Researcher: The target is the inorganic pyrophosphatase Ppa from a Spirochaetota bacterium: MEEQIKLLNLLKENDKTAIDKYRNIHFFENHVAFVGTPKKHQYDKSKIILLSDPFSDKKIFYEFSIDAIYLVEELGTISSQDGKNALQIRIWVKKGTVALKYEPFIIE

The starting minibinder is: QSLEALRNFAAWFLRFWSRLAAGGSAYAEEYAYYDEEDAERGDYGATPEEMQEYEDMFERLIRELQ

The two are predicted to dock like this:
């Protein structure tokens, strides 16, 4: 527990300079941004879920490998008309990485 | 080139899931995202064991970039 707290505190100390270091032109050439609502992967700790429309009945969502994500920016919370809230983040994912996109549809 | 970026993402990731575990459905409803299926499965947040798994994973990833 104490070592986990120390690790978390150490990682927090690095937060404030991360964006300045992403001004490198090679970073923008090698990464792609995705925006959505983060969710825990149900069973694979190496993955993260990103919902592109958290309030839709037919949510498109992505599965990204955590090791391909190289920056995160919190964009704030969005609200639906009925008062539900969802966090929006922007993640920057390394080009060439394989990810999954799930796009549900209704059988008609 | 990406070590500090990975440390930034790791910090955000660990903080987010720790806060979600501590706040539960109230934190999900107010800030993060409430999903009834996730609540039914107990998928919010991370247990202490899961948090240790995430920390071990990030420590490995960071070590591999150095």
């Amino acid at each position: 527990m104490e070592e986990q707290i120390k690790l978390l505190n150490l990682l927090k100390e690095n937060d404030k300079t991360a964006i300045d270091k992403y001004r490198n032109i090679h970073f923008f050439e090698n990464h792609v941004a995705f925006v959505g609502t983060p969710k825990k992967h149900q069973y694979d700790k190496s993955k993260i879920i990103l919902l592109s429309d958290p309030f839709s009945d037919k949510k498109i969502f992505y599965e990204f490998s955590i090791d391909a994500i190289y920056l995160v920016e919190e964009l704030g919370t969005i609200s639906s008309q009925d008062g539900k809230n969802a966090l929006q983040i922007r993640i920057w994912v390394k080009k060439g990485t394989v990810a999954l996109k799930y796009e549900p549809f209704i059988i008609e | 080139q990406s070590l500090e970026a990975l440390r930034n993402f790791a910090a955000w990731f660990l903080r987010f899931w720790s806060r979600l575990a501590a706040g539960g459905s109230a934190y999900a409803e107010e800030y993060a995202y409430y999903d009834e299926e996730d609540a039914e499965r107990g998928d919010y947040g991370a247990t202490p064991e899961e948090m240790q798994e995430y920390e071990d994973m990030f420590e490995r990833l960071i070590r591999e970039l150095q």

Every structure and binding outcome discussed here is computed, not measured.

Is Y31F in the binder a gain-of-affinity substitution?

Modeller: No, it reduces predicted affinity. Y31, in helix 2, hydrogen-bonds to the target's E74, packs against L87 and makes backbone hydrogen bonds with T77 and L87. Phenylalanine only grazes T77 and L87. The missing hydroxyl may have helped seat this segment. The starting design remains the template, the best so far.

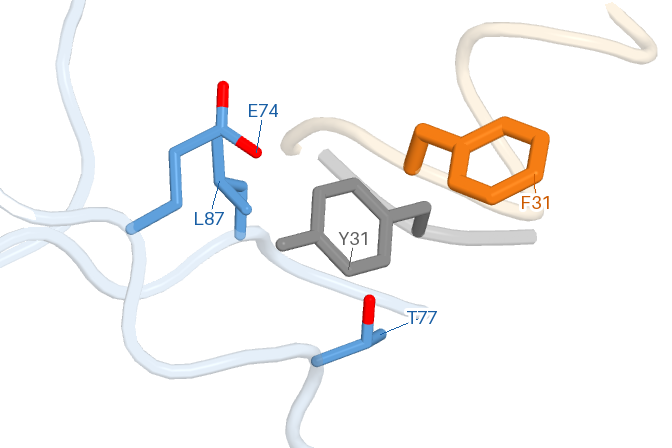
Y31F beside the target's E74, T77 and L87, with the old side chain gray, the new one orange and target residues blue. In every panel, a dashed line is a polar contact in that particular model; the description keeps to bonds found in a majority of the models.

Researcher: Would you expect A11D+E30Y+Y33F to loosen the binder's hold on the target?

Modeller: Yes, the predicted hold loosens sharply, and no reliable pose emerges. A11 sits against the target's L11, an awkward neighbour for a charge, while E30 only brushes T77 and N85. Y33 packs against T37, K39, L51, P54 and A86, and phenylalanine cannot make its hydrogen bond to the P54 backbone. Any of these substitutions could be responsible.

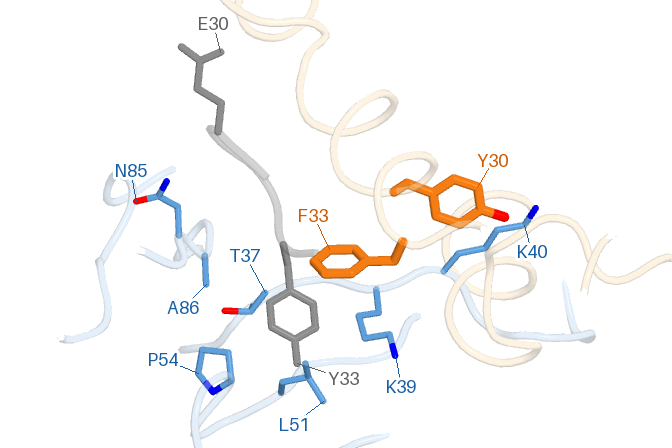
Y33F and E30Y laid onto the template's pose, near the target's T37, K39, L51, P54 and N85.

Researcher: How would W17F+E29T+A46Y change the binder's engagement with the target?

Modeller: It strengthens predicted engagement. F17, in helix 1, keeps tryptophan's packing against the target's K39 and K40 and also reaches I48. T29 retains the backbone hydrogen bond to N85. In a binder loop, Y46 packs against K40, which alanine hardly reached.

Elsewhere, the binder's A5 and N8 settle against the target's L71, and N8 hydrogen-bonds to the V72 backbone, while E50 loses its salt bridge to K40 and M57 leaves I66. Aromatic rings suit lysine's hydrocarbon stem, which may help, but no single substitution can take the credit. This becomes the template.

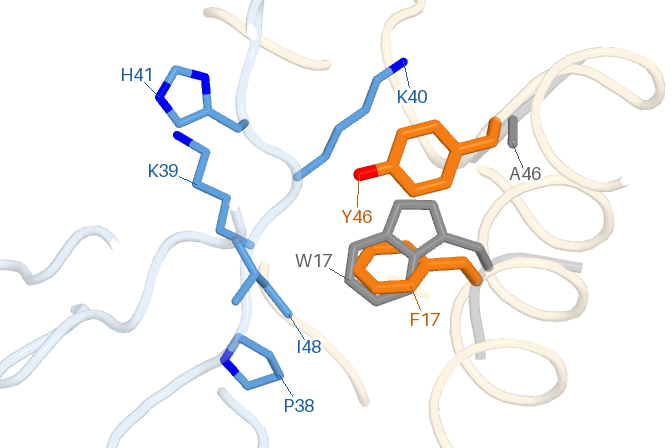
W17F and A46Y with the target's P38, K39, K40, H41 and I48.

Researcher: Is A21G+D43A+Y46L a gain in affinity?

Modeller: No, predicted affinity falls steeply, with no dependable pose. The binder's A21 has no steady target contact, though glycine could destabilize its helix. D43 forms a salt bridge with the target's K40, and Y46 packs against that same lysine. This step cannot separate their effects.

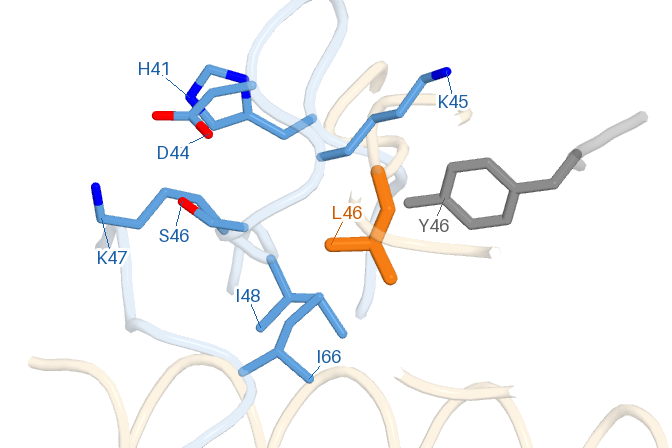
Y46L laid onto the template's pose, near the target's H41, K45, I48 and I66.

Researcher: Would you expect F16A to loosen the hold?

Modeller: Yes, it loosens greatly in the prediction. F16, in helix 1, lies against the target's P38 and L87, whereas alanine makes no lasting contact. The pose shifts, and the binder's A5 and L6 lose their packing against the target's F27, L71 and Y70. The ring seems to fill a hydrophobic site that positions the whole helix.

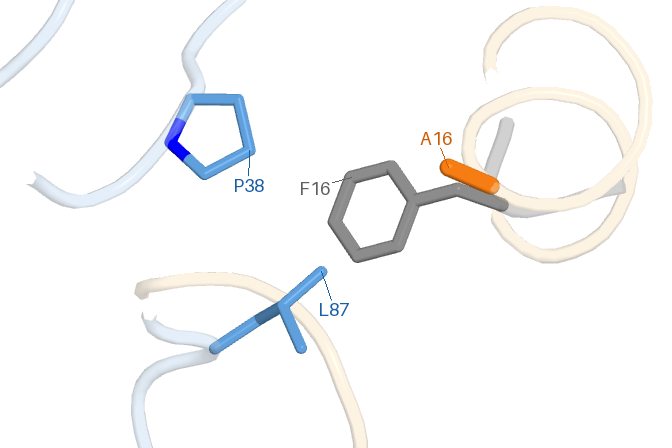
F16A with the target's P38 and L87.

Researcher: How would D43A alone change engagement?

Modeller: It strengthens modelled engagement. The loop residue gives up its salt bridge to the target's K40, and alanine makes no steady contact. Around the target's K39, the binder's D35 gains packing, while Y33 loses packing and D38 loses a salt bridge. These contacts do not readily explain the gain. The earlier loss with A21G+D43A+Y46L now points toward the other substitutions or the combination. D43A joins the template.

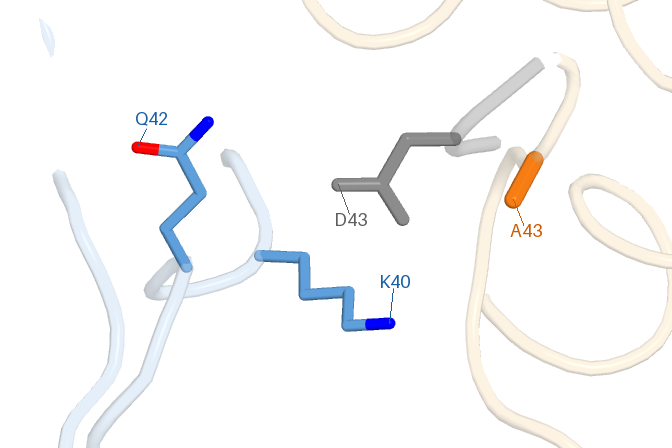
D43A with the target's K40 and Q42.

Researcher: Does F17Q+Y31M+Y46W gain affinity?

Modeller: No, computed affinity drops heavily, and the binder finds no convincing placement. Glutamine puts a polar group where F17 meets the target's K39, K40 and I48. Methionine removes the ring from Y31, whose backbone pairs with L87, and tryptophan enlarges the ring against K40. Which matters most is unresolved.

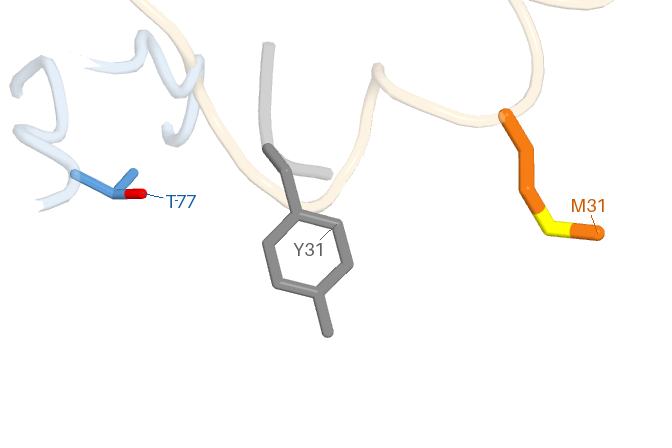
Y31M laid onto the template's pose, near the target's T77.

Researcher: Would you expect Y31E to loosen the hold?

Modeller: Yes, the predicted hold is far looser, without a reliable pose. In this template, Y31's steady contact is backbone hydrogen bonding with the target's L87, which glutamate could in principle keep. Since phenylalanine also fares worse, I infer that tyrosine helps hold this backbone in place. A negative charge may also sit poorly near the target's E74.

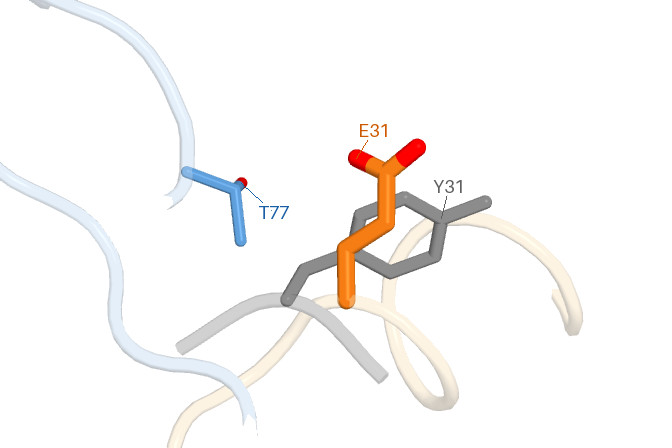
Y31E near the target's T77.

Researcher: How would R7E change engagement?

Modeller: It greatly weakens predicted engagement, leaving the pose uncertain. The binder's R7, in helix 1, packs against the target's E13 and forms a salt bridge with it. Reversing the charge plausibly turns that attraction into repulsion.

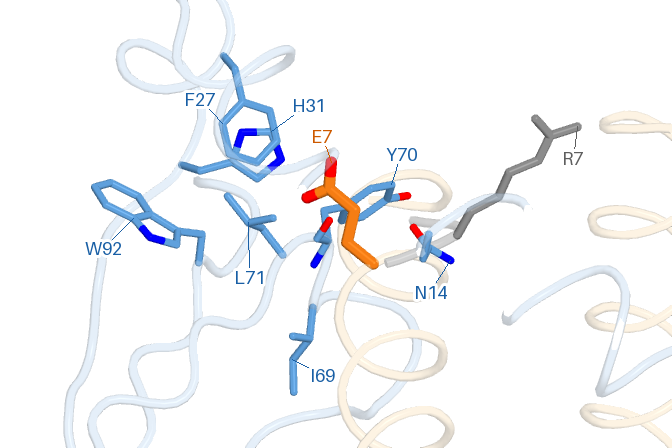
R7E laid onto the template's pose, near the target's N14, F27, Y70 and L71.

Researcher: Is E30H a gain-of-affinity substitution?

Modeller: No, it reduces predicted affinity by a wide margin. E30, in helix 2, only skims the target's T77 and N85, and histidine has no steady contact. Yet the pose moves, costing the binder R7's salt bridge to E13, Y33's hydrogen bond to the P54 backbone and D35's packing against K39. E30's own contacts do not account for so large an effect.

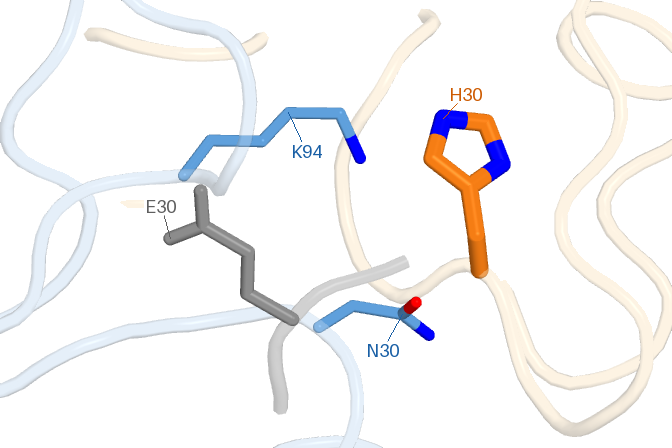
E30H with the old binder laid onto the new pose, near the target's N30 and K94.

Researcher: Would you expect E4D to loosen the hold?

Modeller: No, the modelled hold is about the same. The binder's E4, near the start of helix 1, has only glancing contact with the target's N14 and K21 in this template. Aspartate keeps the charge but makes no steady contact, so there is apparently little to lose. The template keeps E4.

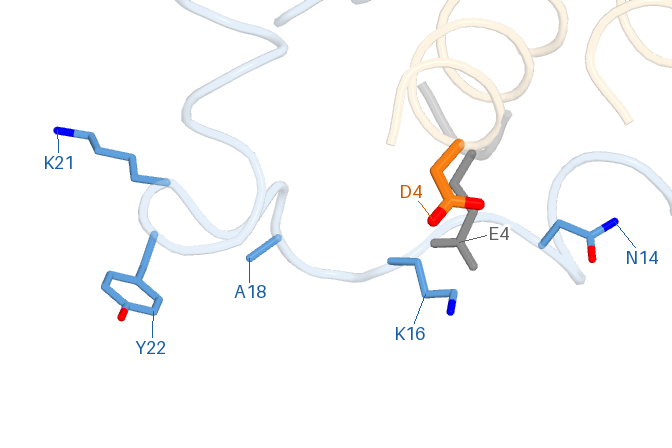
E4D with the target's N14, K16, K21 and Y22.

Researcher: How would R7Q+F16L+A28L change engagement?

Modeller: Predicted engagement is much weaker, with no trustworthy pose. Glutamine cannot make R7's salt bridge to the target's E13, leucine replaces the ring lying against P38 and L87, and A28L adds bulk where alanine just brushes N85. The loss fits the earlier sensitivity at binder positions 7 and 16, without isolating either.

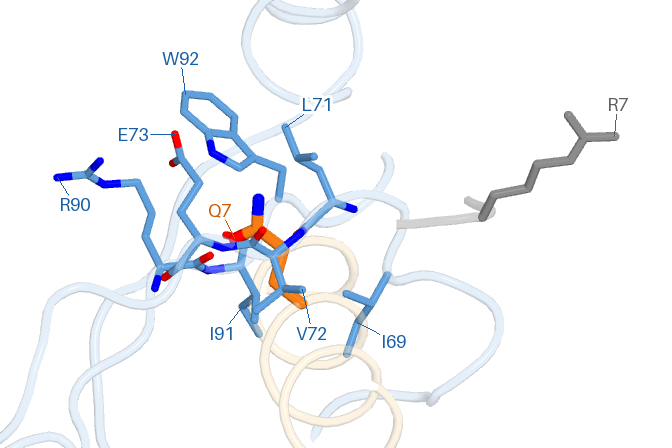
R7Q laid onto the template's pose, near the target's I69, L71, V72 and W92.

Researcher: Does Y46D gain affinity?

Modeller: No, it lowers predicted affinity. Aspartate might seem a natural partner for the target's K40, but it scarcely reaches the lysine that tyrosine packs against. The pose shifts: the binder's Q1 picks up the target's I66, D67 and I69, while A5 leaves F27, L6 loses backbone pairing with Y70 and R7 loses its salt bridge to E13. Tyrosine's packing seems more useful here than an opposite charge.

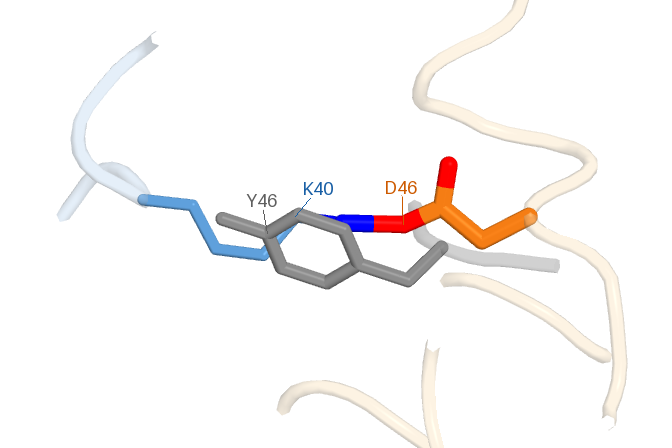
Y46D with the old binder laid onto the new pose, beside the target's K40.

Researcher: Would you expect Q1Y+F9M+F17V to loosen the hold?

Modeller: Yes, it is computed to loosen drastically, and no clear pose remains. The binder's Q1 only grazes the target's N24, but F9 packs against I69 and V72, and F17 against K39, K40 and I48. Losing these rings from helix 1 may leave hydrophobic surfaces poorly covered, though the individual effects are unknown.

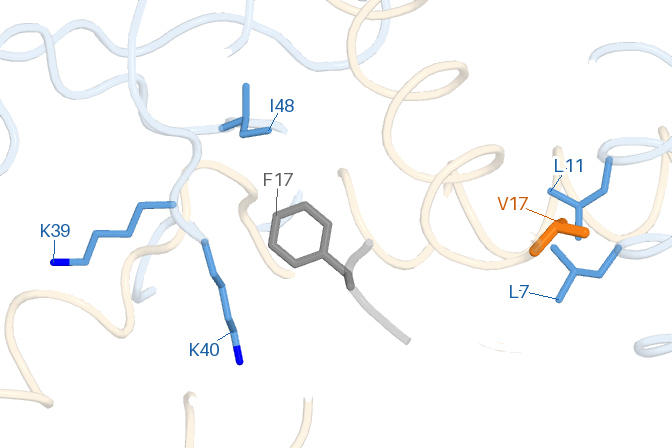
F17V laid onto the template's pose, near the target's L7, L11, K39, K40 and I48.

Researcher: How would F9R change engagement?

Modeller: It weakens predicted engagement severely, with no credible pose. Arginine puts a charge where phenylalanine meets the target's I69 and V72. Those nonpolar side chains probably cannot compensate for the water that the charge would have to shed.

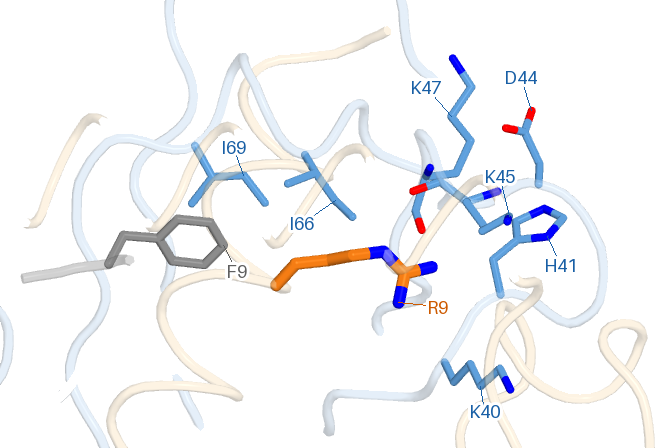
F9R laid onto the template's pose, near the target's K40, K45, I66 and I69.

Researcher: Is E50L a gain-of-affinity substitution?

Modeller: No, predicted affinity is far lower, and the placement is unreliable. In the current template, E50, in helix 4, again has its salt bridge to the target's K40, and it packs against K45. Leucine offers packing but no charge, so these lysines appear to favor an acidic partner here.

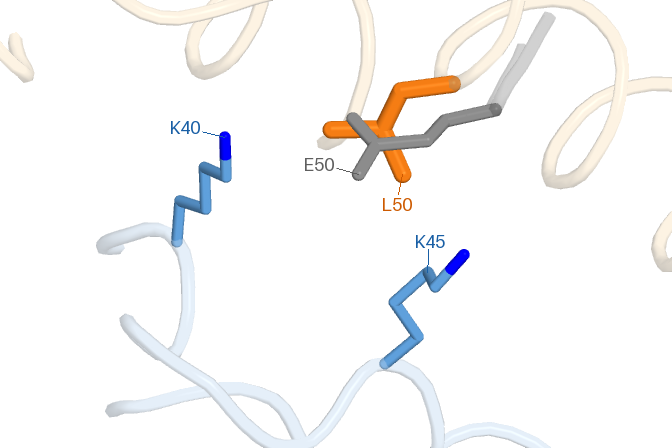
E50L laid onto the template's pose, with the target's K40 and K45.

Researcher: Would you expect A32W to loosen the hold?

Modeller: Yes, the predicted hold loosens greatly, and no firm pose is found. The binder's A32 pairs its backbone with that of the target's L87. Such hydrogen bonds need a close approach, which a bulky tryptophan probably obstructs.

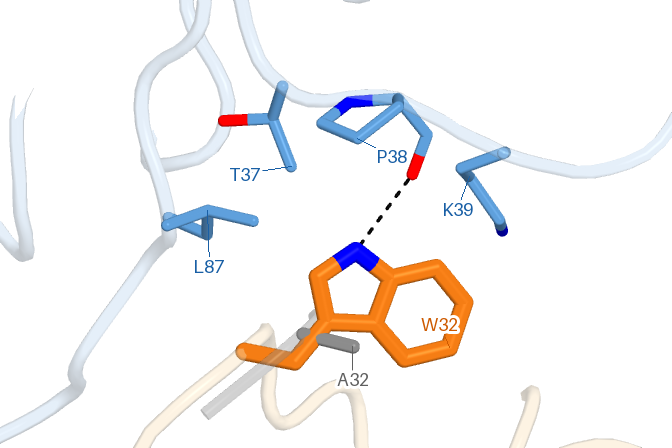
A32W with the target's T37, P38, K39 and L87.

Researcher: Which design comes out best, and what does this target want from a binder?

Modeller: The template carrying W17F+E29T+A46Y+D43A is best, with a confidently modelled interface and far stronger predicted binding than the start: QSLEALRNFAAWFLRFFSRLAAGGSAYATEYAYYDEEDAERGAYGYTPEEMQEYEDMFERLIRELQ

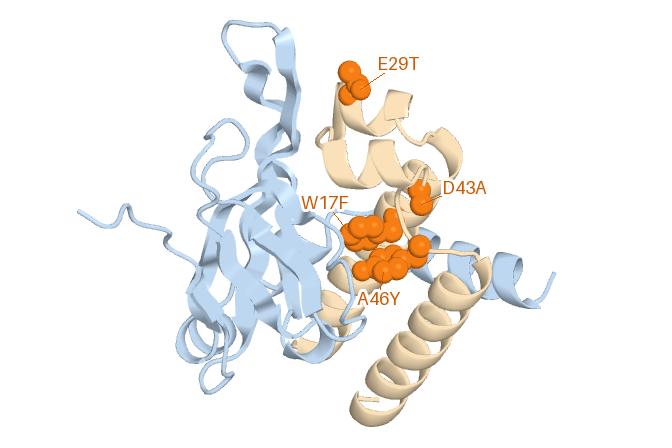
The final complex, with the target pale blue, the binder pale orange and side chains that differ from the start as orange spheres.

Modeller: The predictions favor an aromatic face on helix 1. F9 covers the target's I69 and V72, and F16 covers P38 and L87, each with support from a single substitution. F17 against K39, K40 and I48 is varied only in combinations. W12, against P38, V72, E74 and I89, and F13, against I48 and I66, complete that face but are never varied.

Along the target's L87, the predictions favor backbone pairing through tyrosine at binder position 31 and a small residue at 32, with glutamate retained at 30. The neighbouring Y33 covers the target's T37, L51 and P54. They also favor a positive R7 opposite the target's E13, and an acidic E50 and aromatic Y46 beside its K40. Not every salt bridge helps, since alanine is preferred to aspartate at binder position 43, and position 4 tolerates either acid.

What the predictions disfavor is a charge replacing the ring at binder position 9, 31 or 46, a small side chain at 16, bulk at 32, charge reversal at 7 and loss of the acid at 50.